# Antibody Fv recognition of a self-protective colicin-like immunity protein from Oxalobacteraceae

Target: MSEKLLRFVEEFLATESNAEVFADEFIKRWKKEGASGLALSDNPQLSEVLSSTFCLADMYNPDADRESYELDEHKLRVEIRKLIDGILLRSSA

Starting VH and VL, each numbered sequentially: VH: EVQLVESGGGLVQPGGSLRLSCAASGFTSSPILIHWVRQAPGKGLEWVASILFQVSLASYADSVKGRFTISADTSKNTAYLQMNSLRAEDTAVYYCARQDIIYVGGGEVFVVIYWGQGTLVTVSS VL: DIQMTQSPSSLSASVGDRVTITCRASQSSSSYTVAWYQQKPGKAPKLLIYSTSYLQSGVPSRFSGSRSGTDFTLTISSLQPEDFATYYCQQNRRSPPPTFGQGTKVELK

Folding the sequences together gives this model.
């Protein structure tokens, strides 16, 4: 189970931590869990959230030359929040 | 058997509208990314729009911004492309494509794997 | 903004020939990978190679992929009649967009 990786995401949302550091470290940890086989043990909902977070982190660009489909820090945090809130809503139902 | 099926193509006059659908069946998981990719007669593949399914985050090619809208119905595992203000240069076969993750010894790979057969949109006076 | 430039745009070859198609990325990064697709007339693209060098299930072993710097290569070691098609590379690091090369048409001589 990738619970530590999910907690890392939740910590990012709860703090003013650096978005570039978060995006780089999340991608690194996500790939490491895939390579070790840990990601294969995730339930489907967790897998979907972490995979979607990977896509968002991959679209993050800290620089001003950002393409229209790339994310700044604000948008990154907003979209990750939507993912986490979506899980909480489904779990409470 | 997993399958993507596009529908909604047809002949339309310039300035008209069409709505395309991409219905998924046989998959055990919800999609992560759905793309619309078009191919004009005798031409290459051109990305049109994408949606990150779980948050409905849409992205568009410059050539279609303001005219096309991609959306998703997560309860039906279906993506849509609303095409307004159509132009002759929008004439193409429109494919939907699903981008998924393959788990390999070197990590995860995020790749466009599944394609529908396409639906033809012809914009002609 | 990553652009993929394929070469050649077309080629003619005989059955049994070794065929090489190159796709060049506009920017260099060790994290970039490429997928290769085969498309026959009237059909959807079919995935051949992902992550630069991994063969998709069901694809013959005569297909292989490699990288040198910003150049990505698809090789068909011994061309077969069913390999007549158009081939596309696609950069698959950024999501979205999936950026495609312009295609390479392989014609049997």

All structures and binding outcomes were computed, not measured.

## VH Y to E at position 103 and G to E at position 107

With these CDR-H3 changes, the predicted interface was less stable than the starting design's. Y103 had packed on target L40, whereas E103 lay against target A35. E107 lost glycine's faint contact with the target. Either change could have been responsible.

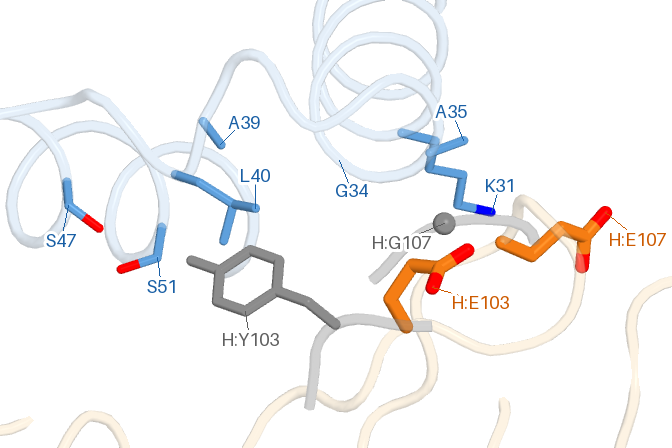
VH positions 103 and 107 near target G34, A35 and L40, with old side chains gray, new ones orange and target residues blue. Only one of the repeated predictions is pictured each time, with dashes for its possible hydrogen bonds; the discussion ignores those that don't recur across predictions.

## VH L to T at position 33 and V to T at position 55; VL P to I at position 96

This mutant likely ranked below the current lead as a binder. VH T55 added a hydrogen bond to target E79, and VL I96 reached target Y69. However, VH T33 no longer grazed target C55, and VH Y103 left target L40. Extra contacts did not guarantee a gain.

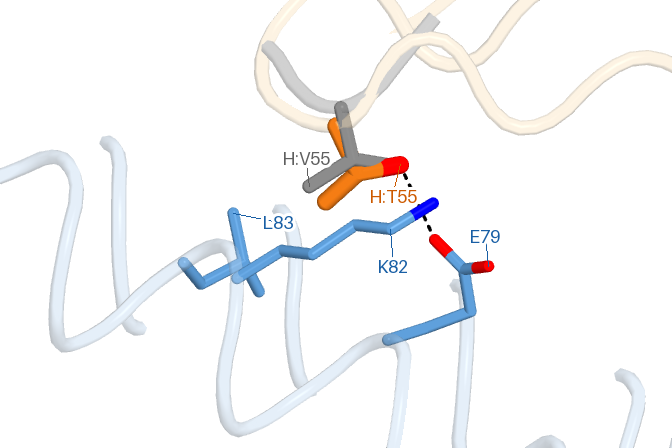
VH V to T at position 55, with target E79, K82 and L83.

## VH L to W at position 52 and S to K at position 59; VL S to E at position 95

The target was predicted to be engaged far worse, and no reliable pose emerged. VH L52 in CDR-H2 had rested on target C55 and L56, where tryptophan may have been too bulky. VL E95 may also have been repelled by target D58, the serine's partner.

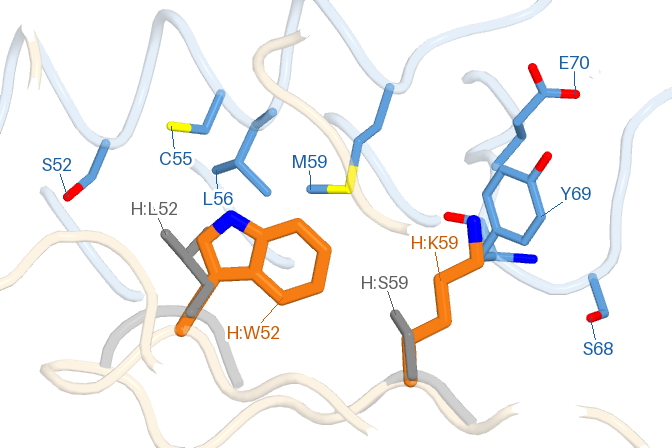
The changes at VH 52 and 59, overlaid on the earlier pose near target C55, L56 and Y69.

## VH E to G at position 108; VL P to V at position 97

The computed verdict for binding was impairment. VH E108 had packed on target W30 and G34, while glycine only brushed target A35. VL V97 kept proline's contact with target Y69, suggesting that the missing VH side chain mattered more.

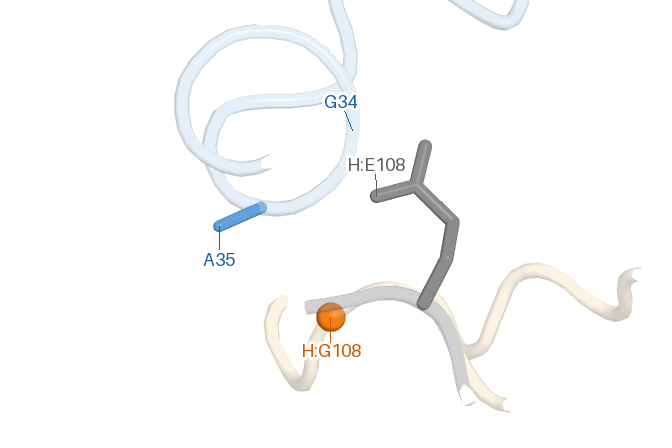
VH E to G at position 108 near target G34 and A35, with the old binder overlaid on the new pose.

## VH E to Y at position 108; VL R to Y at position 94

This mutant was expected to bind about as well as the current lead. VH Y108 extended its packing to target A39 and L40. VL Y94 traded a salt bridge with target E70 for packing on target F54 and D58. Gains and losses may have cancelled.

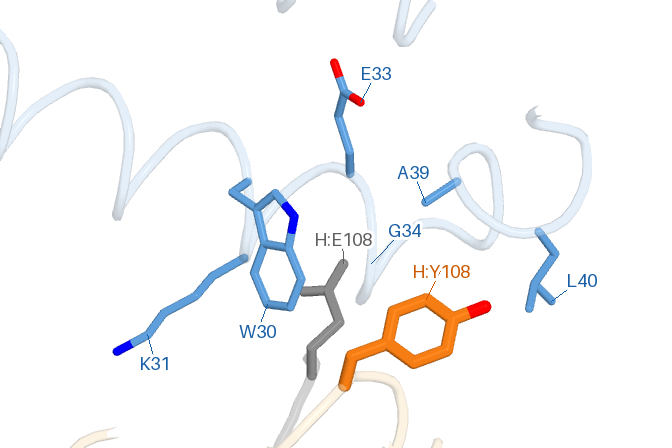
VH E to Y at position 108, with target W30, G34, A39 and L40.

## VH F to V at position 53

The prediction was better binding, and this mutant became the current lead. Neither side chain held a steady target contact, but neighbouring VH Q54 now packed on target L83. The smaller residue perhaps let CDR-H2 settle differently.

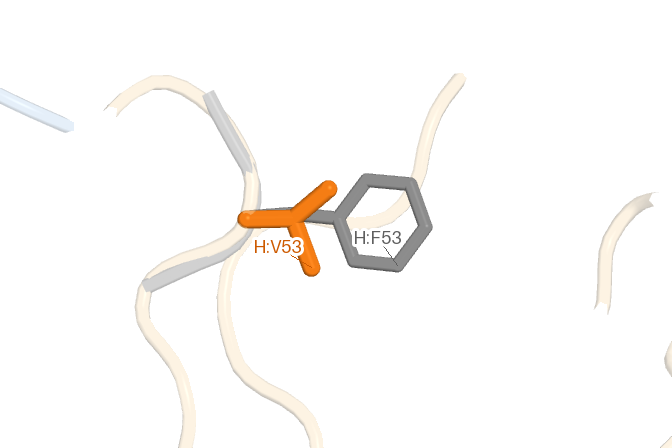
VH F to V at position 53, with no target residue close enough to draw.

## VL Y to S at position 54

The modelled interface was about as stable as before, so the change was not kept. This CDR-L2 position made no lasting target contact with either residue. VH Q54 lost its contact with target L83 at no evident cost.

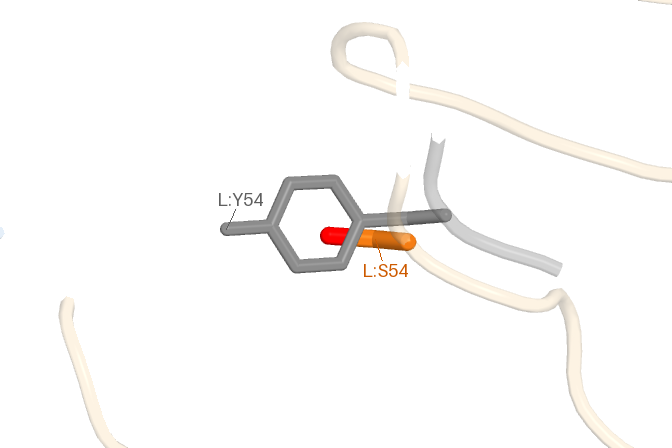
VL Y to S at position 54, with no target residue in range.

## VL S to A at position 95

The mutant likely ranked alongside the current lead, which stayed. Alanine lost the side-chain hydrogen bond to target D58 but preserved the backbone one, so the hydroxyl appeared dispensable.

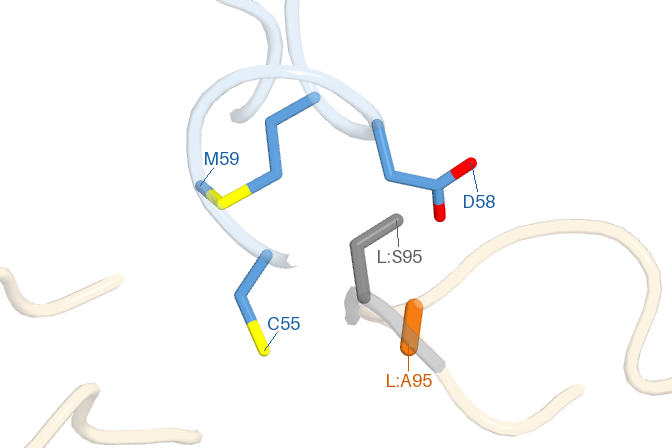
VL S to A at position 95, beside target C55, D58 and M59.

## VL R to Y at position 93

Predicted engagement of the target matched that of the current lead, and arginine was retained. Both residues only skimmed target D58, so this CDR-L3 charge seemed to contribute little.

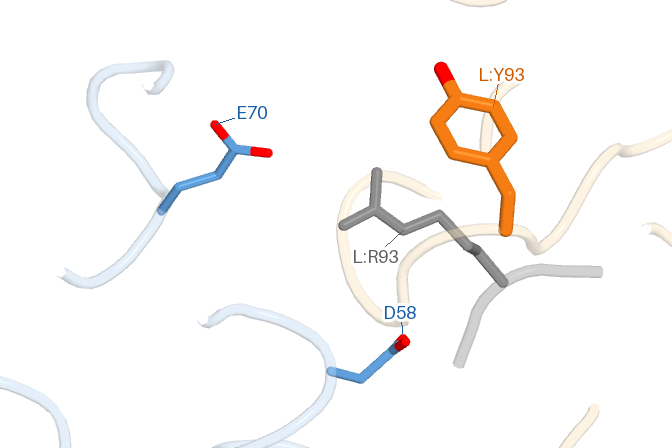
VL R to Y at position 93, near target D58 and E70.

## VH Y to G at position 103; VL S to D at position 95

These changes were predicted to impair binding. VH G103 gave up target L40, and VH E108 lost target W30 and G34. VL D95 kept the backbone hydrogen bond but placed a negative charge beside target D58. Both lost packing and repulsion were plausible causes.

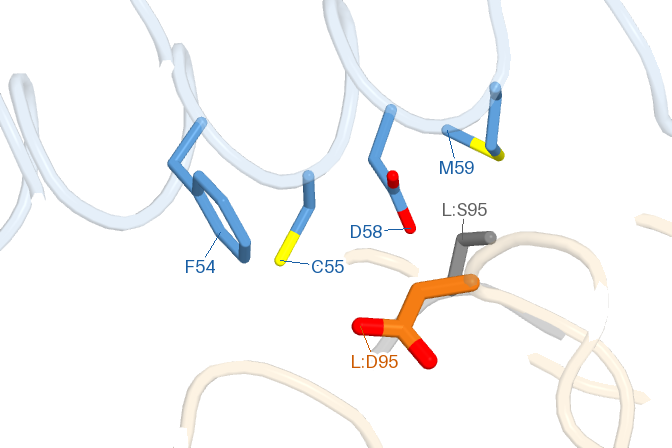
VL S to D at position 95, with target F54, C55, D58 and M59.

## VH Y to E at position 103; VL T to D at position 33 and P to L at position 96

This mutant was expected to bind more tightly and became the current lead. VH E103 kept the contact with target L40, VL L96 kept target M59, and VL D33 had no steady partner. Elsewhere, VH S59 gained target Y69, and VL R94 hydrogen-bonded to the backbone of target D58. No single change could be credited, but E103, also present in the first mutant, was evidently tolerable in this setting.

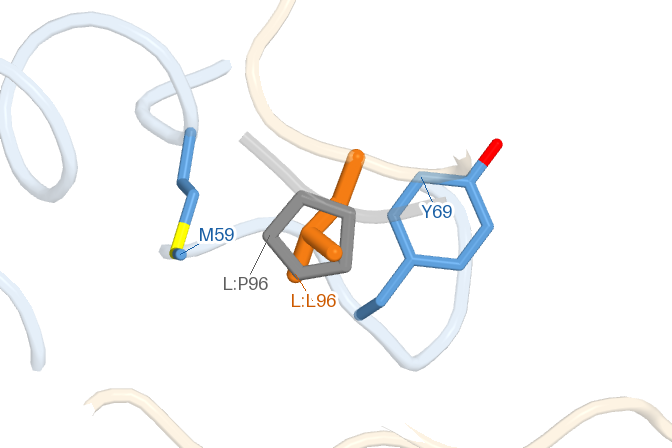
VL P to L at position 96, with target M59 and Y69.

## VH G to N at position 107 and E to L at position 108

Binding was likely better, and both changes were carried forward. N107 lost glycine's backbone hydrogen bond with target G34. L108, however, spread over target W30, K31, E33 and G34 and formed a backbone hydrogen bond with K31. Leucine plausibly suited the tryptophan-bearing helix better than a carboxylate, although it was not tested alone.

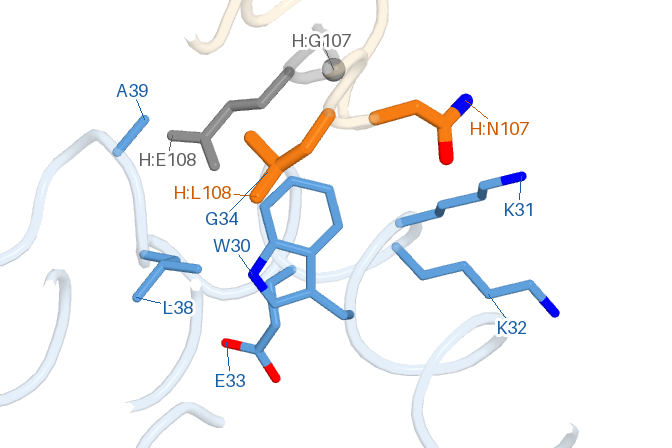
The changes at VH 107 and 108, against target W30 through G34.

## VH I to K at position 32, L to I at position 33 and L to I at position 57

The predicted interface was far less stable. In CDR-H1, K32 formed a salt bridge with target E48 and hydrogen bonds with target S51 and S52, while I57 in CDR-H2 reached target E79. Yet VH S30 lost target E48, VH L52 lost target S52, and I33 missed target C55. Lysine may have displaced useful contacts while paying to shed its water.

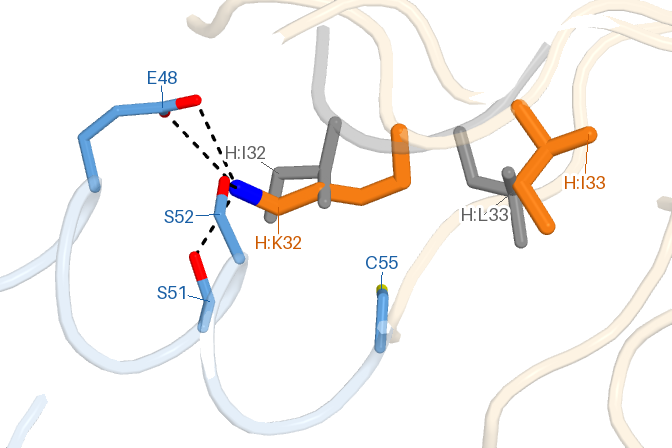
The changes at VH 32 and 33, with target E48, S51, S52 and C55.

## VH L to Y at position 52, L to K at position 57 and S to Y at position 59

This mutant likely ranked far below the current lead. Y52 left target S52 and L56 for D58 and M59, K57 formed a salt bridge with target E79, and Y59 hydrogen-bonded to the backbone of target Y69. The pose shifted, and CDR-H1 lost target E48 and S51. As with tryptophan, a large ring at VH 52 may not have fitted.

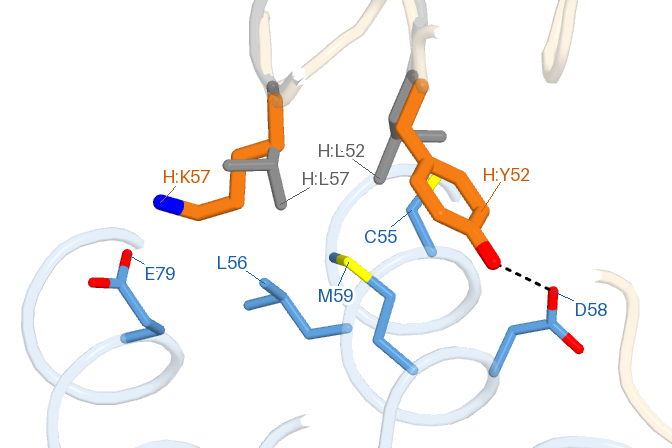
The changes at VH 52 and 57 near target C55, D58 and E79, with the old binder overlaid on the new pose.

## VH P to S at position 31 and Q to D at position 99

The target was predicted to be engaged better, making this the current lead. Neither position held a steady target contact before or after. VH L33 regained target C55, and VH F110 replaced VH I32 on target S51. An indirect adjustment of CDR-H1 and CDR-H3 was possible, but the contacts did not establish the cause.

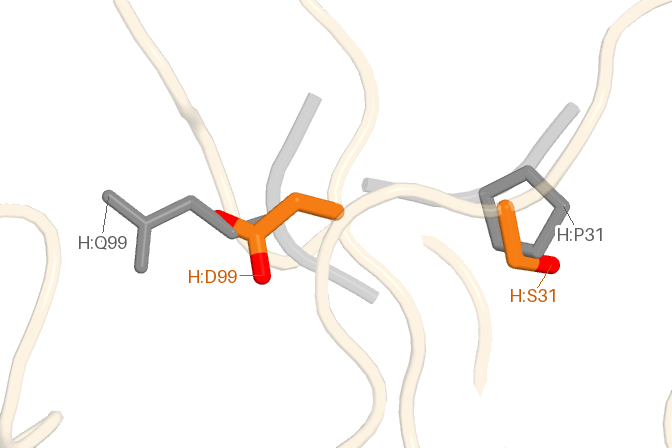
The changes at VH 31 and 99, with no target residue close enough to draw.

## VH V to M at position 55

The modelled verdict was weaker binding. Methionine kept valine's packing on target K82 and L83 and added E79, so the contacts did not explain the loss. Compact valine may simply have cost less to immobilize.

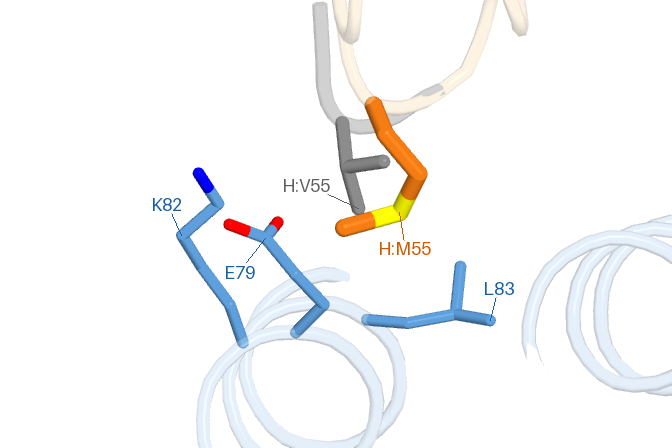
VH V to M at position 55, with target E79, K82 and L83.

## VH G to R at position 106 and L to D at position 108

This mutant was expected to bind far less tightly. R106 lost glycine's backbone hydrogen bond with target A35. D108 still touched target W30 and G34 but lost E33 and the backbone bond with K31. The CDR-H3 tip probably depended on this close backbone approach and nonpolar packing.

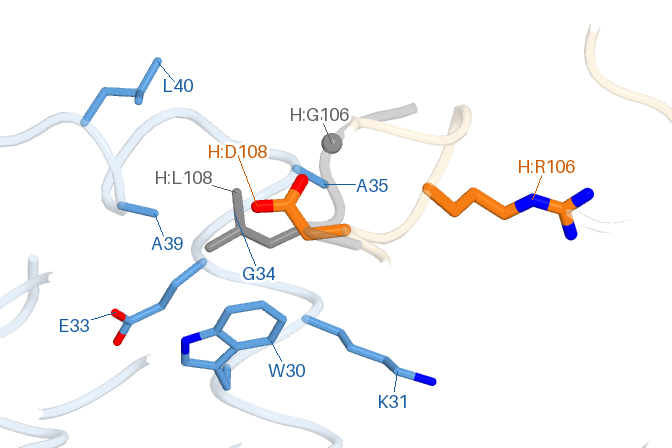
The changes at VH 106 and 108, with target W30, K31, G34 and A35.

## The resulting design

The best design overall: VH: EVQLVESGGGLVQPGGSLRLSCAASGFTSSSILIHWVRQAPGKGLEWVASILVQVSLASYADSVKGRFTISADTSKNTAYLQMNSLRAEDTAVYYCARDDIIEVGGNLVFVVIYWGQGTLVTVSS VL: DIQMTQSPSSLSASVGDRVTITCRASQSSSSYDVAWYQQKPGKAPKLLIYSTSYLQSGVPSRFSGSRSGTDFTLTISSLQPEDFATYYCQQNRRSLPPTFGQGTKVELK

It carried VH S31, V53, D99, E103, N107 and L108, with VL D33 and L96. Its modelled pose was confident, and its predicted binding was far better than at the start.

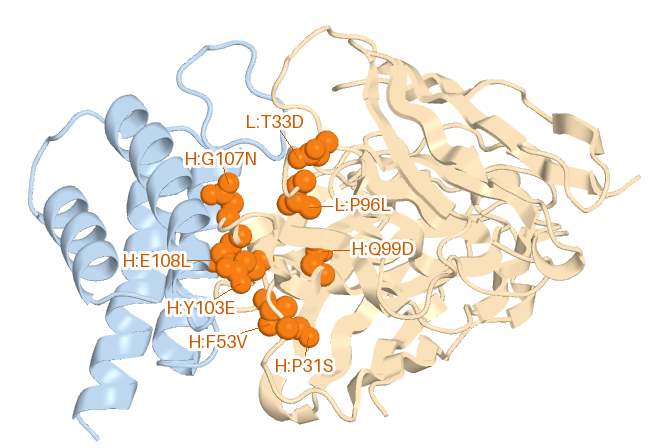
The final complex, with the target pale blue, the binder pale orange and changed side chains as orange spheres.

## What this target wants from a binder

The predictions favored nonpolar packing on the target's helices. VH I101, L108 and F110 surrounded target W30, with glycine at VH 106 and leucine at 108 making backbone hydrogen bonds. VH L33, L52 and F110 covered target C55, and compact VH V55 met target K82 and L83. VL R94 and a small neutral residue at VL 95 held target D58, while VL L96 and P97 packed on target M59 and Y69.

The predictions argued against methionine at VH 55 and, less certainly because other changes accompanied them, against large aromatics at VH 52, lysine at VH 32, arginine at VH 106, glycine or aspartate at VH 108, and acids at VL 95. New salt bridges did not rescue mutants that lost existing contacts, whereas changes just outside the contact surface sometimes improved predicted binding.